An antibody Fv against ribosomal protein eL30

The starting design was an antibody Fv modelled against the large ribosomal subunit protein eL30 from Euryarchaeota. Structures and binding effects alike were computed, not measured. Residues are numbered sequentially along each chain.

Starting design: VH: EVQLQESGPSLVKPSQTLSLTCSVTGDSVTNNFWSWIRKFPGNKLEYMGYILLSGDTYYHPSLKSRISITRDTSKNQYYLQLNSVTTEDTATYYCASNQGIVWGAGTTVTVSS VL: DIVLTQSPATLSVTPGDSVSLSCRASQSISRDLHWYQQKSHESPRLLIKYANKLESGIPSRFSGSGSGTDFTLSINSVETEDFGMYFCQQSDYKPRTFGGGTKLEIK

Target: MMDIGKSLRTAVKTGKVQFGSRQTLKSLKEREAELIILARNCPYNYRKEIEEKSEDVLIYPFDGSGKDLGILCGKPFIISSLSIADEGESDIIDLLSNSKR

Modelled complex:
């Protein structure tokens, strides 16, 4: 897990990433999302709705708060969830798809 | 490829508990949300409920007092339990993946004395 | 609960005809409407998700359209394997609900 932060920041810089639960749900409804990351303290109603709409999109449960996820992404705001439509130059989708949980 | 197979009794007496098993192959039972759907005589379909990736459940309000959906990660199965059945619970029961991308073959359950 | 009204109840056609099946919701369900096919002695099969997204492996003669309350499943040039039941299902509101179905049968 040491390189999830570097890979995630690369995806943020070079890919197509949406922050926040409303944007995550929109990305799922439009079937653009390839990967979802959920903070441990993502509000229950948002988490439940995201899981209900995920279909075959991988959901990675991040073992940290939305504050921690914001810091990991290099953002000054809390990120309760995010979606990745394009990993850009990162290996984040492959990295998290091979993770066993 | 993901495959789903229902198993359980074909005949249940009124007031008993209906218990069905869905065996999942080709995916982990924790990697998806899994549903139970039933089809009554006369082609009426009812979305009974589901279990999410997190293990949280949702149940149709009309069934909430007597339905339970659970899973067993070691057996890669999930289950339907429906208590206090009546003849009105006679139906074909399906397990299905999220949005019905994959369905089981279905199992017909008759509730009769 | 959201009521989905499918019409017609039965549609009799000759192979090669093009047809449209209607699903009307009792209130707006955005685009959260999915179409299933069920042939005799088979499990349902997902055809269209989110009103107009064709599921992988489904022939391109199937298409969907609509949003809000009015939705349509279209089949261009019906083939003999297309006969059976068609159901719409909404996922915007809980409980998730199905329409009553349309039977597509040979004339």
């Amino acid at each position: 897990m040491m390189d999830i932060g570097k890979s995630l920041r690369t995806a943020v810089k070079t890919g197509k990433v949406q922050f926040g639960s409303r944007q995550t749900l929109k990305s799922l409804k439009e079937r653009e999302a390839e990967l979802i990351i959920l903070a441990r303290n993502c509000p229950y109603n948002y988490r439940k709705e995201i899981e209900e709409k995920s279909e075959d999109v991988l959901i990675y449960p991040f073992d940290g708060s939305g504050k921690d996820l914001g810091i990991l992404c290099g953002k000054p705001f809390i990120i309760s969830s995010l979606s990745i439509a394009d990993e850009g130059e990162s290996d984040i989708i492959d990295l998290l798809s091979n993770s066993k949980r | 490829e993901v495959q789903l197979q229902e198993s359980g009794p074909s005949l249940v007496k009124p007031s008993q508990t209906l218990s069905l098993t869905c065996s999942v192959t080709g995916d982990s039972v924790t990697n998806n949300f899994w549903s139970w759907i039933r089809k009554f005589p006369g082609n009426k379909l009812e979305y009974m409920g589901y279990i999410l990736l997190s293990g949280d459940t949702y149940y149709h309000p009309s069934l909430k007092s007597r339905i339970s959906i659970t899973r067993d990660t070691s057996k890669n199965q999930y289950y339907l339990q429906l208590n206090s059945v009546t003849t009105e619970d006679t139906a074909t029961y399906y397990c299905a993946s999220n949005q019905g991308i994959v369905w089981g073959a279905g199992t017909t359950v008759t509730v009769s004395s | 609960d959201i009521v989905l009204t499918q019409s017609p109840a039965t549609l009799s056609v000759t192979p090669g005809d093009s047809v449209s099946l209607s699903c009307r919701a009792s209130q707006s369900i955005s685009r959260d409407l999915h179409w299933y096919q069920q042939k005799s002695h088979e499990s349902p099969r997902l055809l269209i998700k989110y009103a107009n997204k064709l599921e992988s492996g489904i022939p391109s003669r199937f298409s969907g359209s609509g949003s809000g309350t009015d939705f349509t499943l279209s089949i261009n040039s019906v083939e003999t394997e297309d006969f059976g039941m068609y159901f719409c299902q909404q996922s915007d509101y809980k409980p998730r609900t199905f329409g009553g179905g349309t039977k597509l049968e040979i004339k």

The heavy-chain CDR-H2 loop lay along a target helix bearing Tyr44, Lys48, Glu51 and Glu52, and CDR-H3 met Glu55 in the following loop. The light chain formed salt bridges to target Lys29, Glu52, Lys53 and Glu55. Each round changed the best design so far, called the template.

Round 1. Heavy-chain Thr57, whose backbone hydrogen-bonded to target Lys48, went to Trp, and heavy-chain Gln99, resting against target Glu55, went to Val. Predicted engagement improved, and both changes entered the template. The new residues kept the same contacts, leaving the gain unexplained and neither change individually credited.

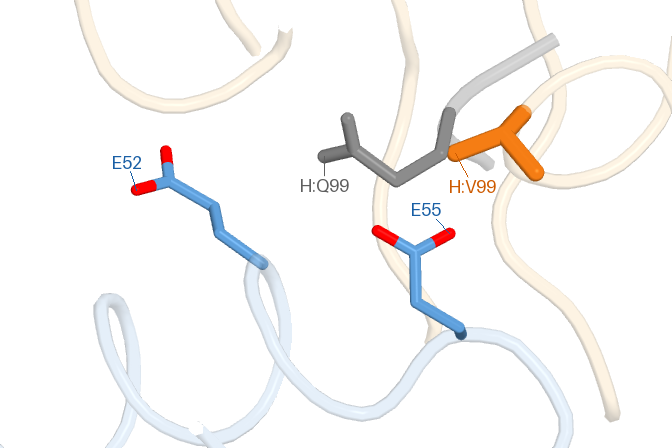
Heavy-chain Gln99 to Val near target Glu52 and Glu55, with the old side chain gray, the new one orange and target residues blue. Only one of the repeated predictions is pictured each time, with dashes for its possible hydrogen bonds; only those that persist from model to model count as bonds in the text.

Round 2. Light-chain Asp32 to Gly was paired with light-chain Lys94 to Arg. The aspartate had grazed target Lys53; the lysine had formed a salt bridge with target Glu52, close to the like-charged Lys48. The consequence was much weaker predicted binding, and the template stood. No reliable pose emerged, and either change could have been responsible.

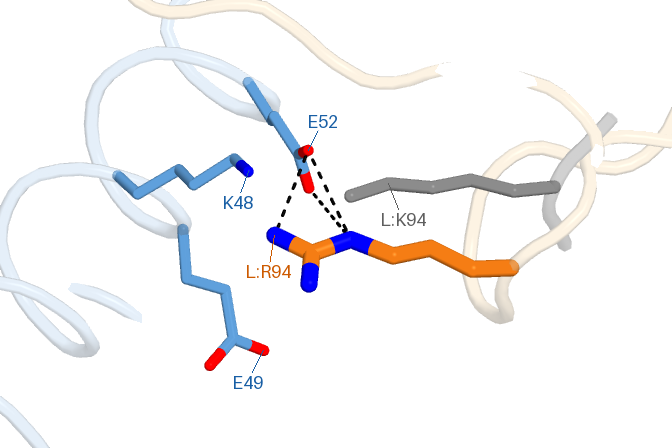
Light-chain Lys94 to Arg near target Lys48, Glu49 and Glu52.

Round 3. Heavy-chain Leu52, nestled against target Lys48, Glu51 and Glu52, was changed to Glu. For predicted binding this was severely detrimental, and it was dropped. The complex could not be modelled with confidence; plausibly, a carboxylate beside two glutamates was a poor substitute for a well-fitting nonpolar group.

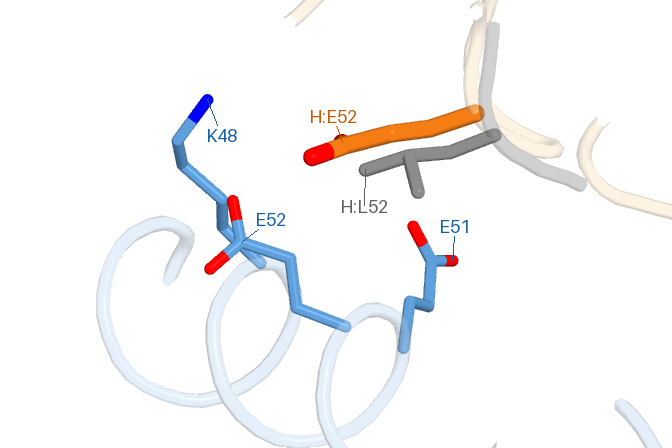
Heavy-chain Leu52 to Glu beside target Lys48, Glu51 and Glu52.

Round 4. Light-chain Lys94 to Ala removed the side chain that paired with target Glu52 near Lys48. The variant was predicted to bind more loosely and was set aside. Alanine made no lasting contact, though the light-chain Asp92 backbone gained a hydrogen bond to target Lys53. The salt bridge apparently outweighed any repulsion from target Lys48.

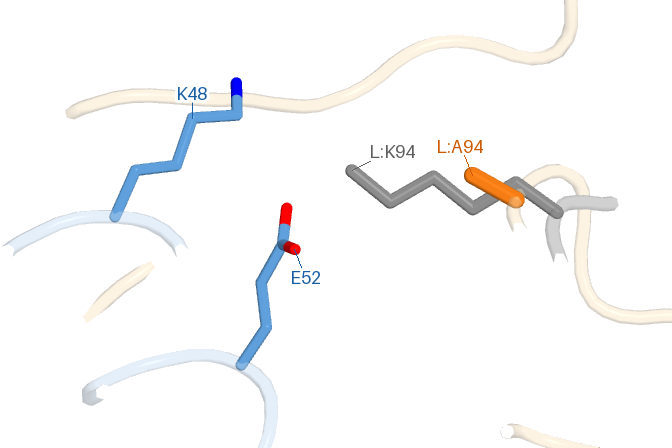
Light-chain Lys94 to Ala near target Lys48 and Glu52.

Round 5. Heavy-chain Leu53, which leaned on Ile59 in a target strand, was changed to His. This made a stronger predicted binder and became the template. Histidine touched both target Ile59 and Glu51, while heavy-chain Asn31 gained a hydrogen bond to target Lys100. A flat, polar ring probably suited this boundary between nonpolar and charged surface.

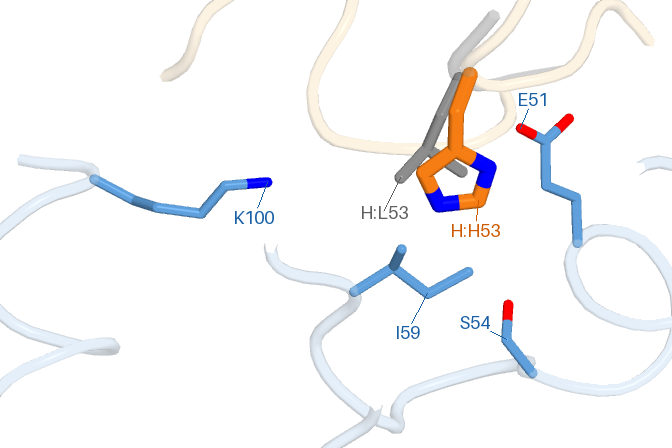
Heavy-chain Leu53 to His among target Glu51, Ser54, Ile59 and Lys100.

Round 6. Heavy-chain Asn98, lying against target Glu55 in CDR-H3, was changed to Gly. Predicted binding moved upward, and the change was kept. Glycine scarcely reached the glutamate, but the backbone of neighbouring Val99 now hydrogen-bonded to it. Removing the side chain may have let the loop settle into a better position.

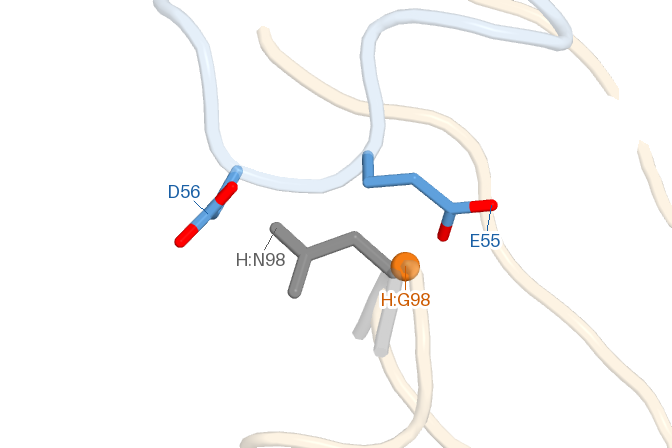
Heavy-chain Asn98 to Gly near target Glu55 and Asp56.

Round 7. Heavy-chain Tyr58, in only glancing contact with target Glu52, was changed to Trp. Predicted engagement was comparable, so the template stayed. The larger ring remained peripheral, which probably explained its indifference. New contacts elsewhere, including a hydrogen bond from heavy-chain His53 to target Ser54, brought no net benefit.

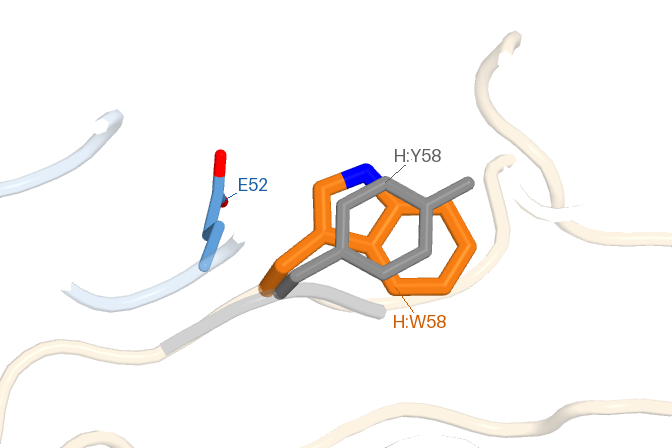
Heavy-chain Tyr58 to Trp near target Glu52.

Round 8. Heavy-chain Phe33 to Trp came with heavy-chain Gly98 to Ile. Phenylalanine had rested on target Glu55, which glycine only brushed. The modelled consequence was greatly weakened binding, and neither was kept. Tryptophan spread across target Glu51, Glu52 and Glu55, and isoleucine met Glu55. However, heavy-chain Tyr50 lost its hold on target Glu52, and heavy-chain Leu52 left target Lys48. The combined bulk may have displaced CDR-H2.

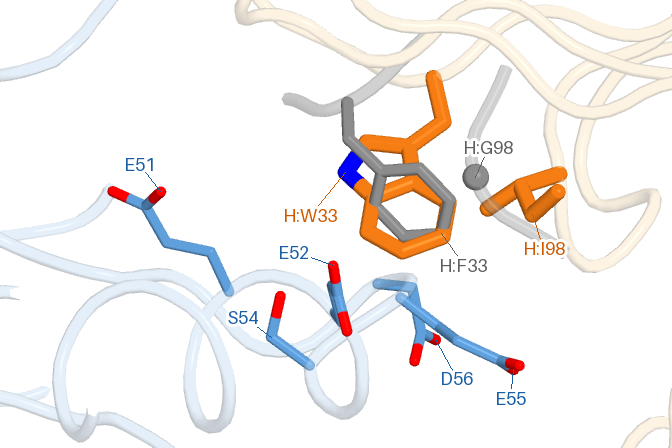
Heavy-chain Phe33 to Trp and Gly98 to Ile near target Glu51, Glu52 and Glu55.

Round 9. Heavy-chain Gly98, still just skimming target Glu55, was changed to Pro. This was beneficial for predicted binding and joined the template. Proline sat against Glu55, and light-chain Tyr50 gained a hydrogen bond to target Arg31. The compact ring probably restored packing and stiffened the loop without crowding it.

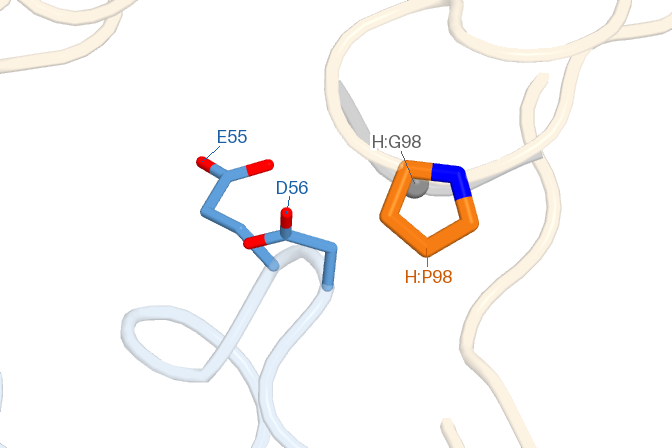
Heavy-chain Gly98 to Pro near target Glu55 and Asp56.

Round 10. Heavy-chain Leu52 to Gln put a neutral amide where leucine had met target Lys48, Glu51 and Glu52. The model indicated looser binding, so leucine stayed. Glutamine hydrogen-bonded to target Lys48 and Glu51, but heavy-chain Asp56 lost its packing against Lys48. The new bonds seemingly did not repay the cost of taking a polar group out of water.

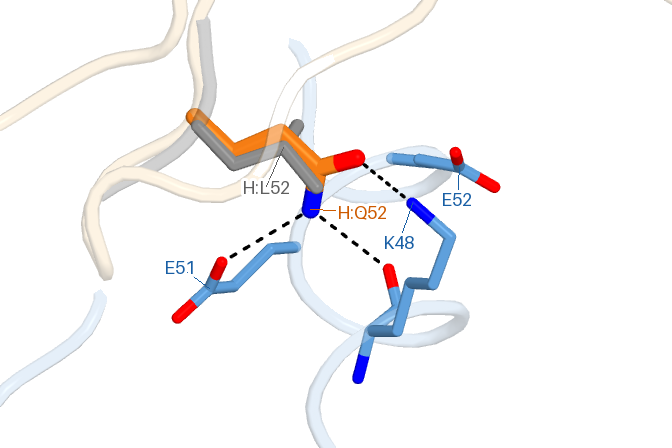
Heavy-chain Leu52 to Gln beside target Lys48, Glu51 and Glu52.

Round 11. Heavy-chain Pro98 to Tyr was combined with light-chain Tyr50 to Lys. Both old residues had touched target Glu55, and the tyrosine had also lain against and hydrogen-bonded to target Arg31. The result was a far weaker predicted binder and was discarded. Tyr98 reached target Glu52 instead, Lys50 touched target Arg31 without the hydrogen bond, and heavy-chain His53 left target Ile59. Crowding, charge repulsion or both could have contributed.

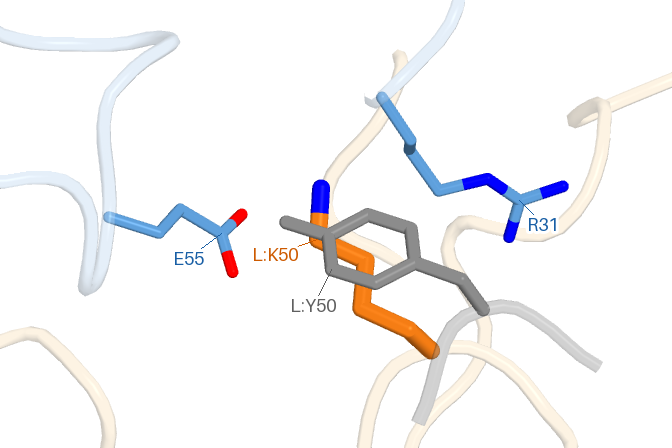
Light-chain Tyr50 to Lys near target Arg31 and Glu55.

Round 12. The same two residues, which between them covered target Glu55 and Arg31, were changed again: heavy-chain Pro98 to Ile and light-chain Tyr50 to His. Predicted binding went sharply downward, and the template held. Isoleucine touched Glu55 and histidine hydrogen-bonded to both target residues, but heavy-chain Ser54 and Val99 lost their backbone hydrogen bonds to the target. Bulk at position 98 was again a suspect, though never tested alone.

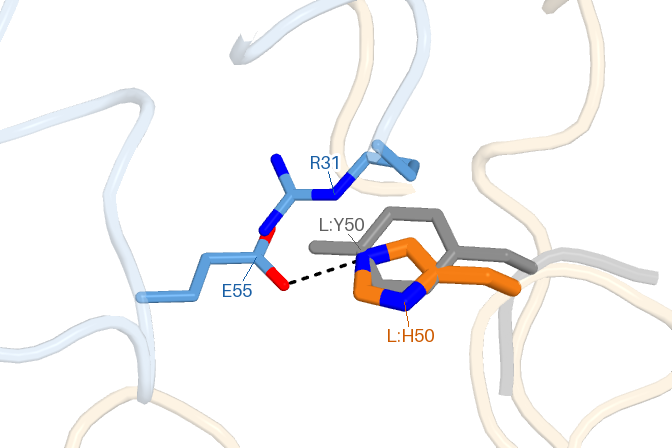
Light-chain Tyr50 to His near target Arg31 and Glu55.

Round 13. Light-chain Asp92, salt-bridged to target Lys53, was changed to Ser. Predicted engagement matched the template, which was retained. Serine made only marginal contact with the lysine, suggesting that this ion pair contributed little, perhaps because water competed for it.

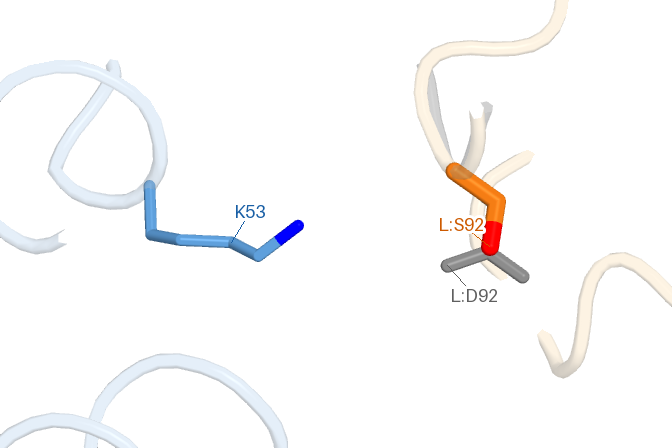
Light-chain Asp92 to Ser near target Lys53.

Round 14. Heavy-chain Leu52 to Arg placed a positive charge at the contact with target Lys48, Glu51 and Glu52. The expected consequence was drastically weakened binding, and the change was rejected. No dependable pose was found. With both charges now disfavored, fit seemed to matter more here than complementing the glutamates.

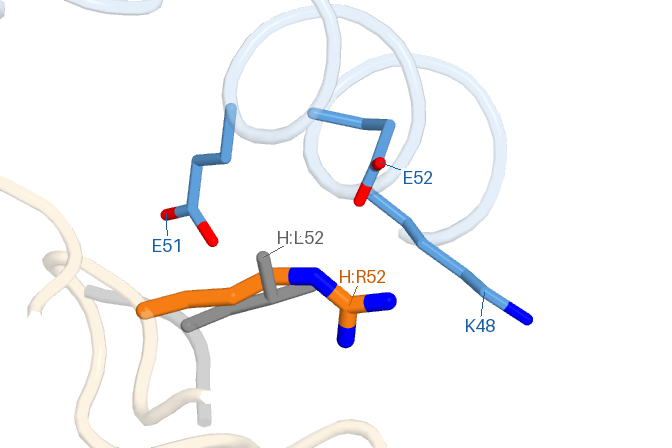
Heavy-chain Leu52 to Arg beside target Lys48, Glu51 and Glu52.

Round 15. Heavy-chain Phe33 to Gly removed the CDR-H1 ring that lay against target Glu55. This was detrimental to predicted binding and was not kept. Glycine made no consistent contact, and heavy-chain Asp56 and Trp57 lost their bonds to target Lys48. The ring probably helped seat CDR-H2 as well as touching the target.

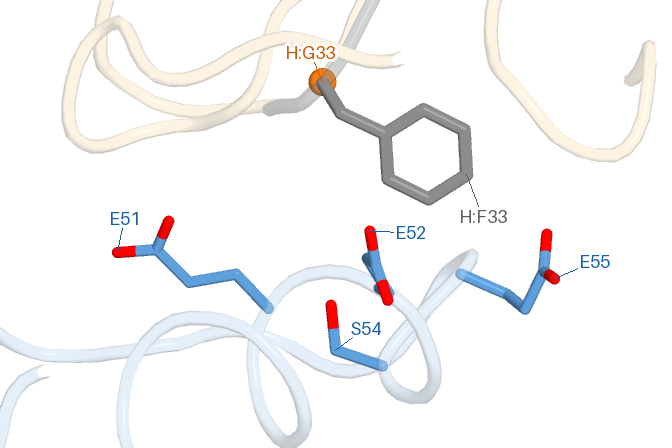
Heavy-chain Phe33 to Gly near target Glu51, Glu52, Ser54 and Glu55.

Round 16. Heavy-chain Leu52 to Phe offered target Lys48, Glu51 and Glu52 a larger nonpolar partner. The variant was predicted to bind much more loosely, so leucine remained. The ring touched all three, but heavy-chain Ser54 lost its backbone hydrogen bond to target Glu51, and heavy-chain Asp56 no longer lay against target Lys48. Leucine's size and shape apparently counted along with its hydrophobicity.

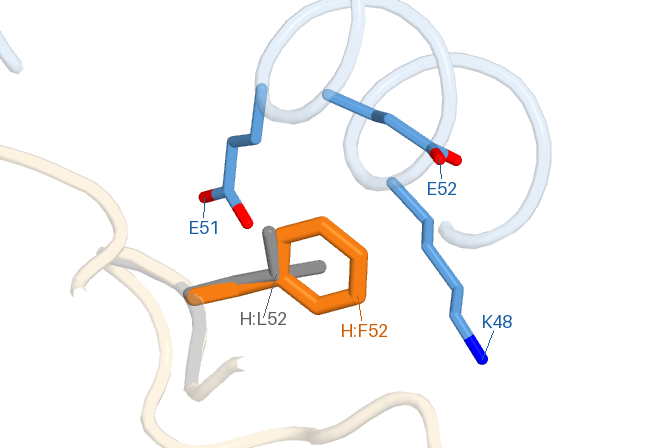
Heavy-chain Leu52 to Phe beside target Lys48, Glu51 and Glu52.

Round 17. Heavy-chain His53, touching target Glu51 and Ile59, went back to Leu, and heavy-chain Pro98, touching target Glu55, went back to Gly. This gave a much weaker predicted binder, and the template was unchanged. Leucine kept only Ile59, and glycine hardly met Glu55. The loss agreed with rounds 5 and 9, though it could not be divided between the changes.

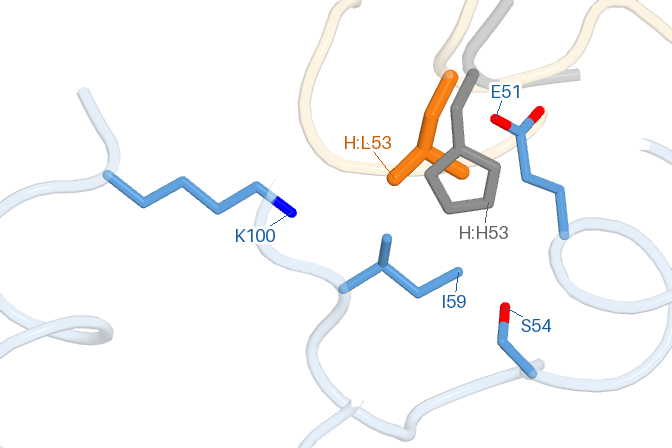
Heavy-chain His53 to Leu among target Glu51, Ser54, Ile59 and Lys100.

Round 18. Light-chain Ser91, at the fringe of target Lys53 and Glu55, was changed to Phe. Predicted binding moved in neither direction, and serine stayed. The ring met target Arg31 and Glu55, and its backbone hydrogen-bonded to target Lys53. These added contacts did not explain the flat result.

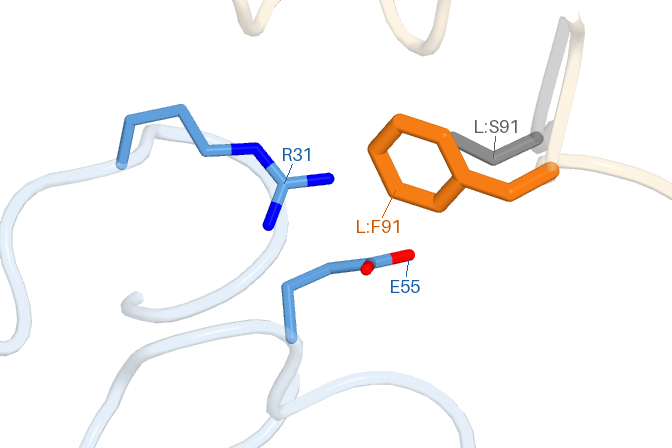
Light-chain Ser91 to Phe near target Arg31 and Glu55.

The best design was the template from round 9, with a confidently modelled interface and far better predicted binding than the start. It carried heavy-chain Leu53 to His, Thr57 to Trp, Asn98 to Pro and Gln99 to Val.

Final design: VH: EVQLQESGPSLVKPSQTLSLTCSVTGDSVTNNFWSWIRKFPGNKLEYMGYILHSGDWYYHPSLKSRISITRDTSKNQYYLQLNSVTTEDTATYYCASPVGIVWGAGTTVTVSS VL: DIVLTQSPATLSVTPGDSVSLSCRASQSISRDLHWYQQKSHESPRLLIKYANKLESGIPSRFSGSGSGTDFTLSINSVETEDFGMYFCQQSDYKPRTFGGGTKLEIK

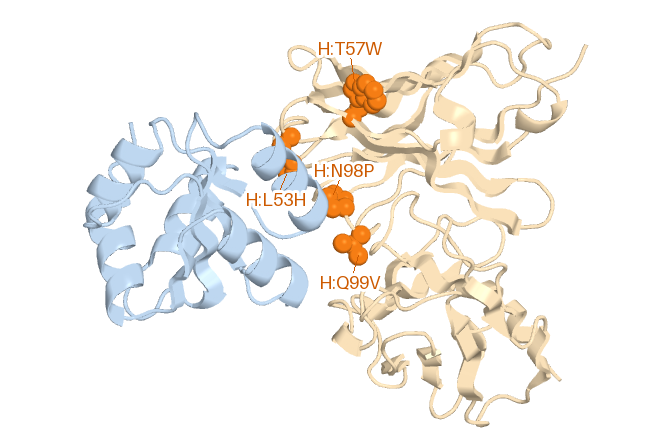
The final complex, with the target pale blue, the binder pale orange and side chains differing from the start as orange spheres.

The predictions favored close fit to the target's charged surface from Lys48 to Glu55. In the heavy chain, that meant leucine at 52 against target Lys48, Glu51 and Glu52, a polar ring at 53 spanning target Glu51 and Ile59, and phenylalanine at 33 and compact proline at 98 against target Glu55. Trp57 and Val99 were favored as a pair. In the light chain, Lys94 was worth keeping opposite target Glu52, and Tyr50 was replaced only in unfavorable pairs, whereas positions 91 and 92 tolerated the changes tried. The predictions argued against charged, polar or aromatic replacements for heavy-chain Leu52, against emptying heavy-chain position 33 and, less certainly, against bulk at heavy-chain 98. Extra contacts offered little when they unseated CDR-H2 from the target helix.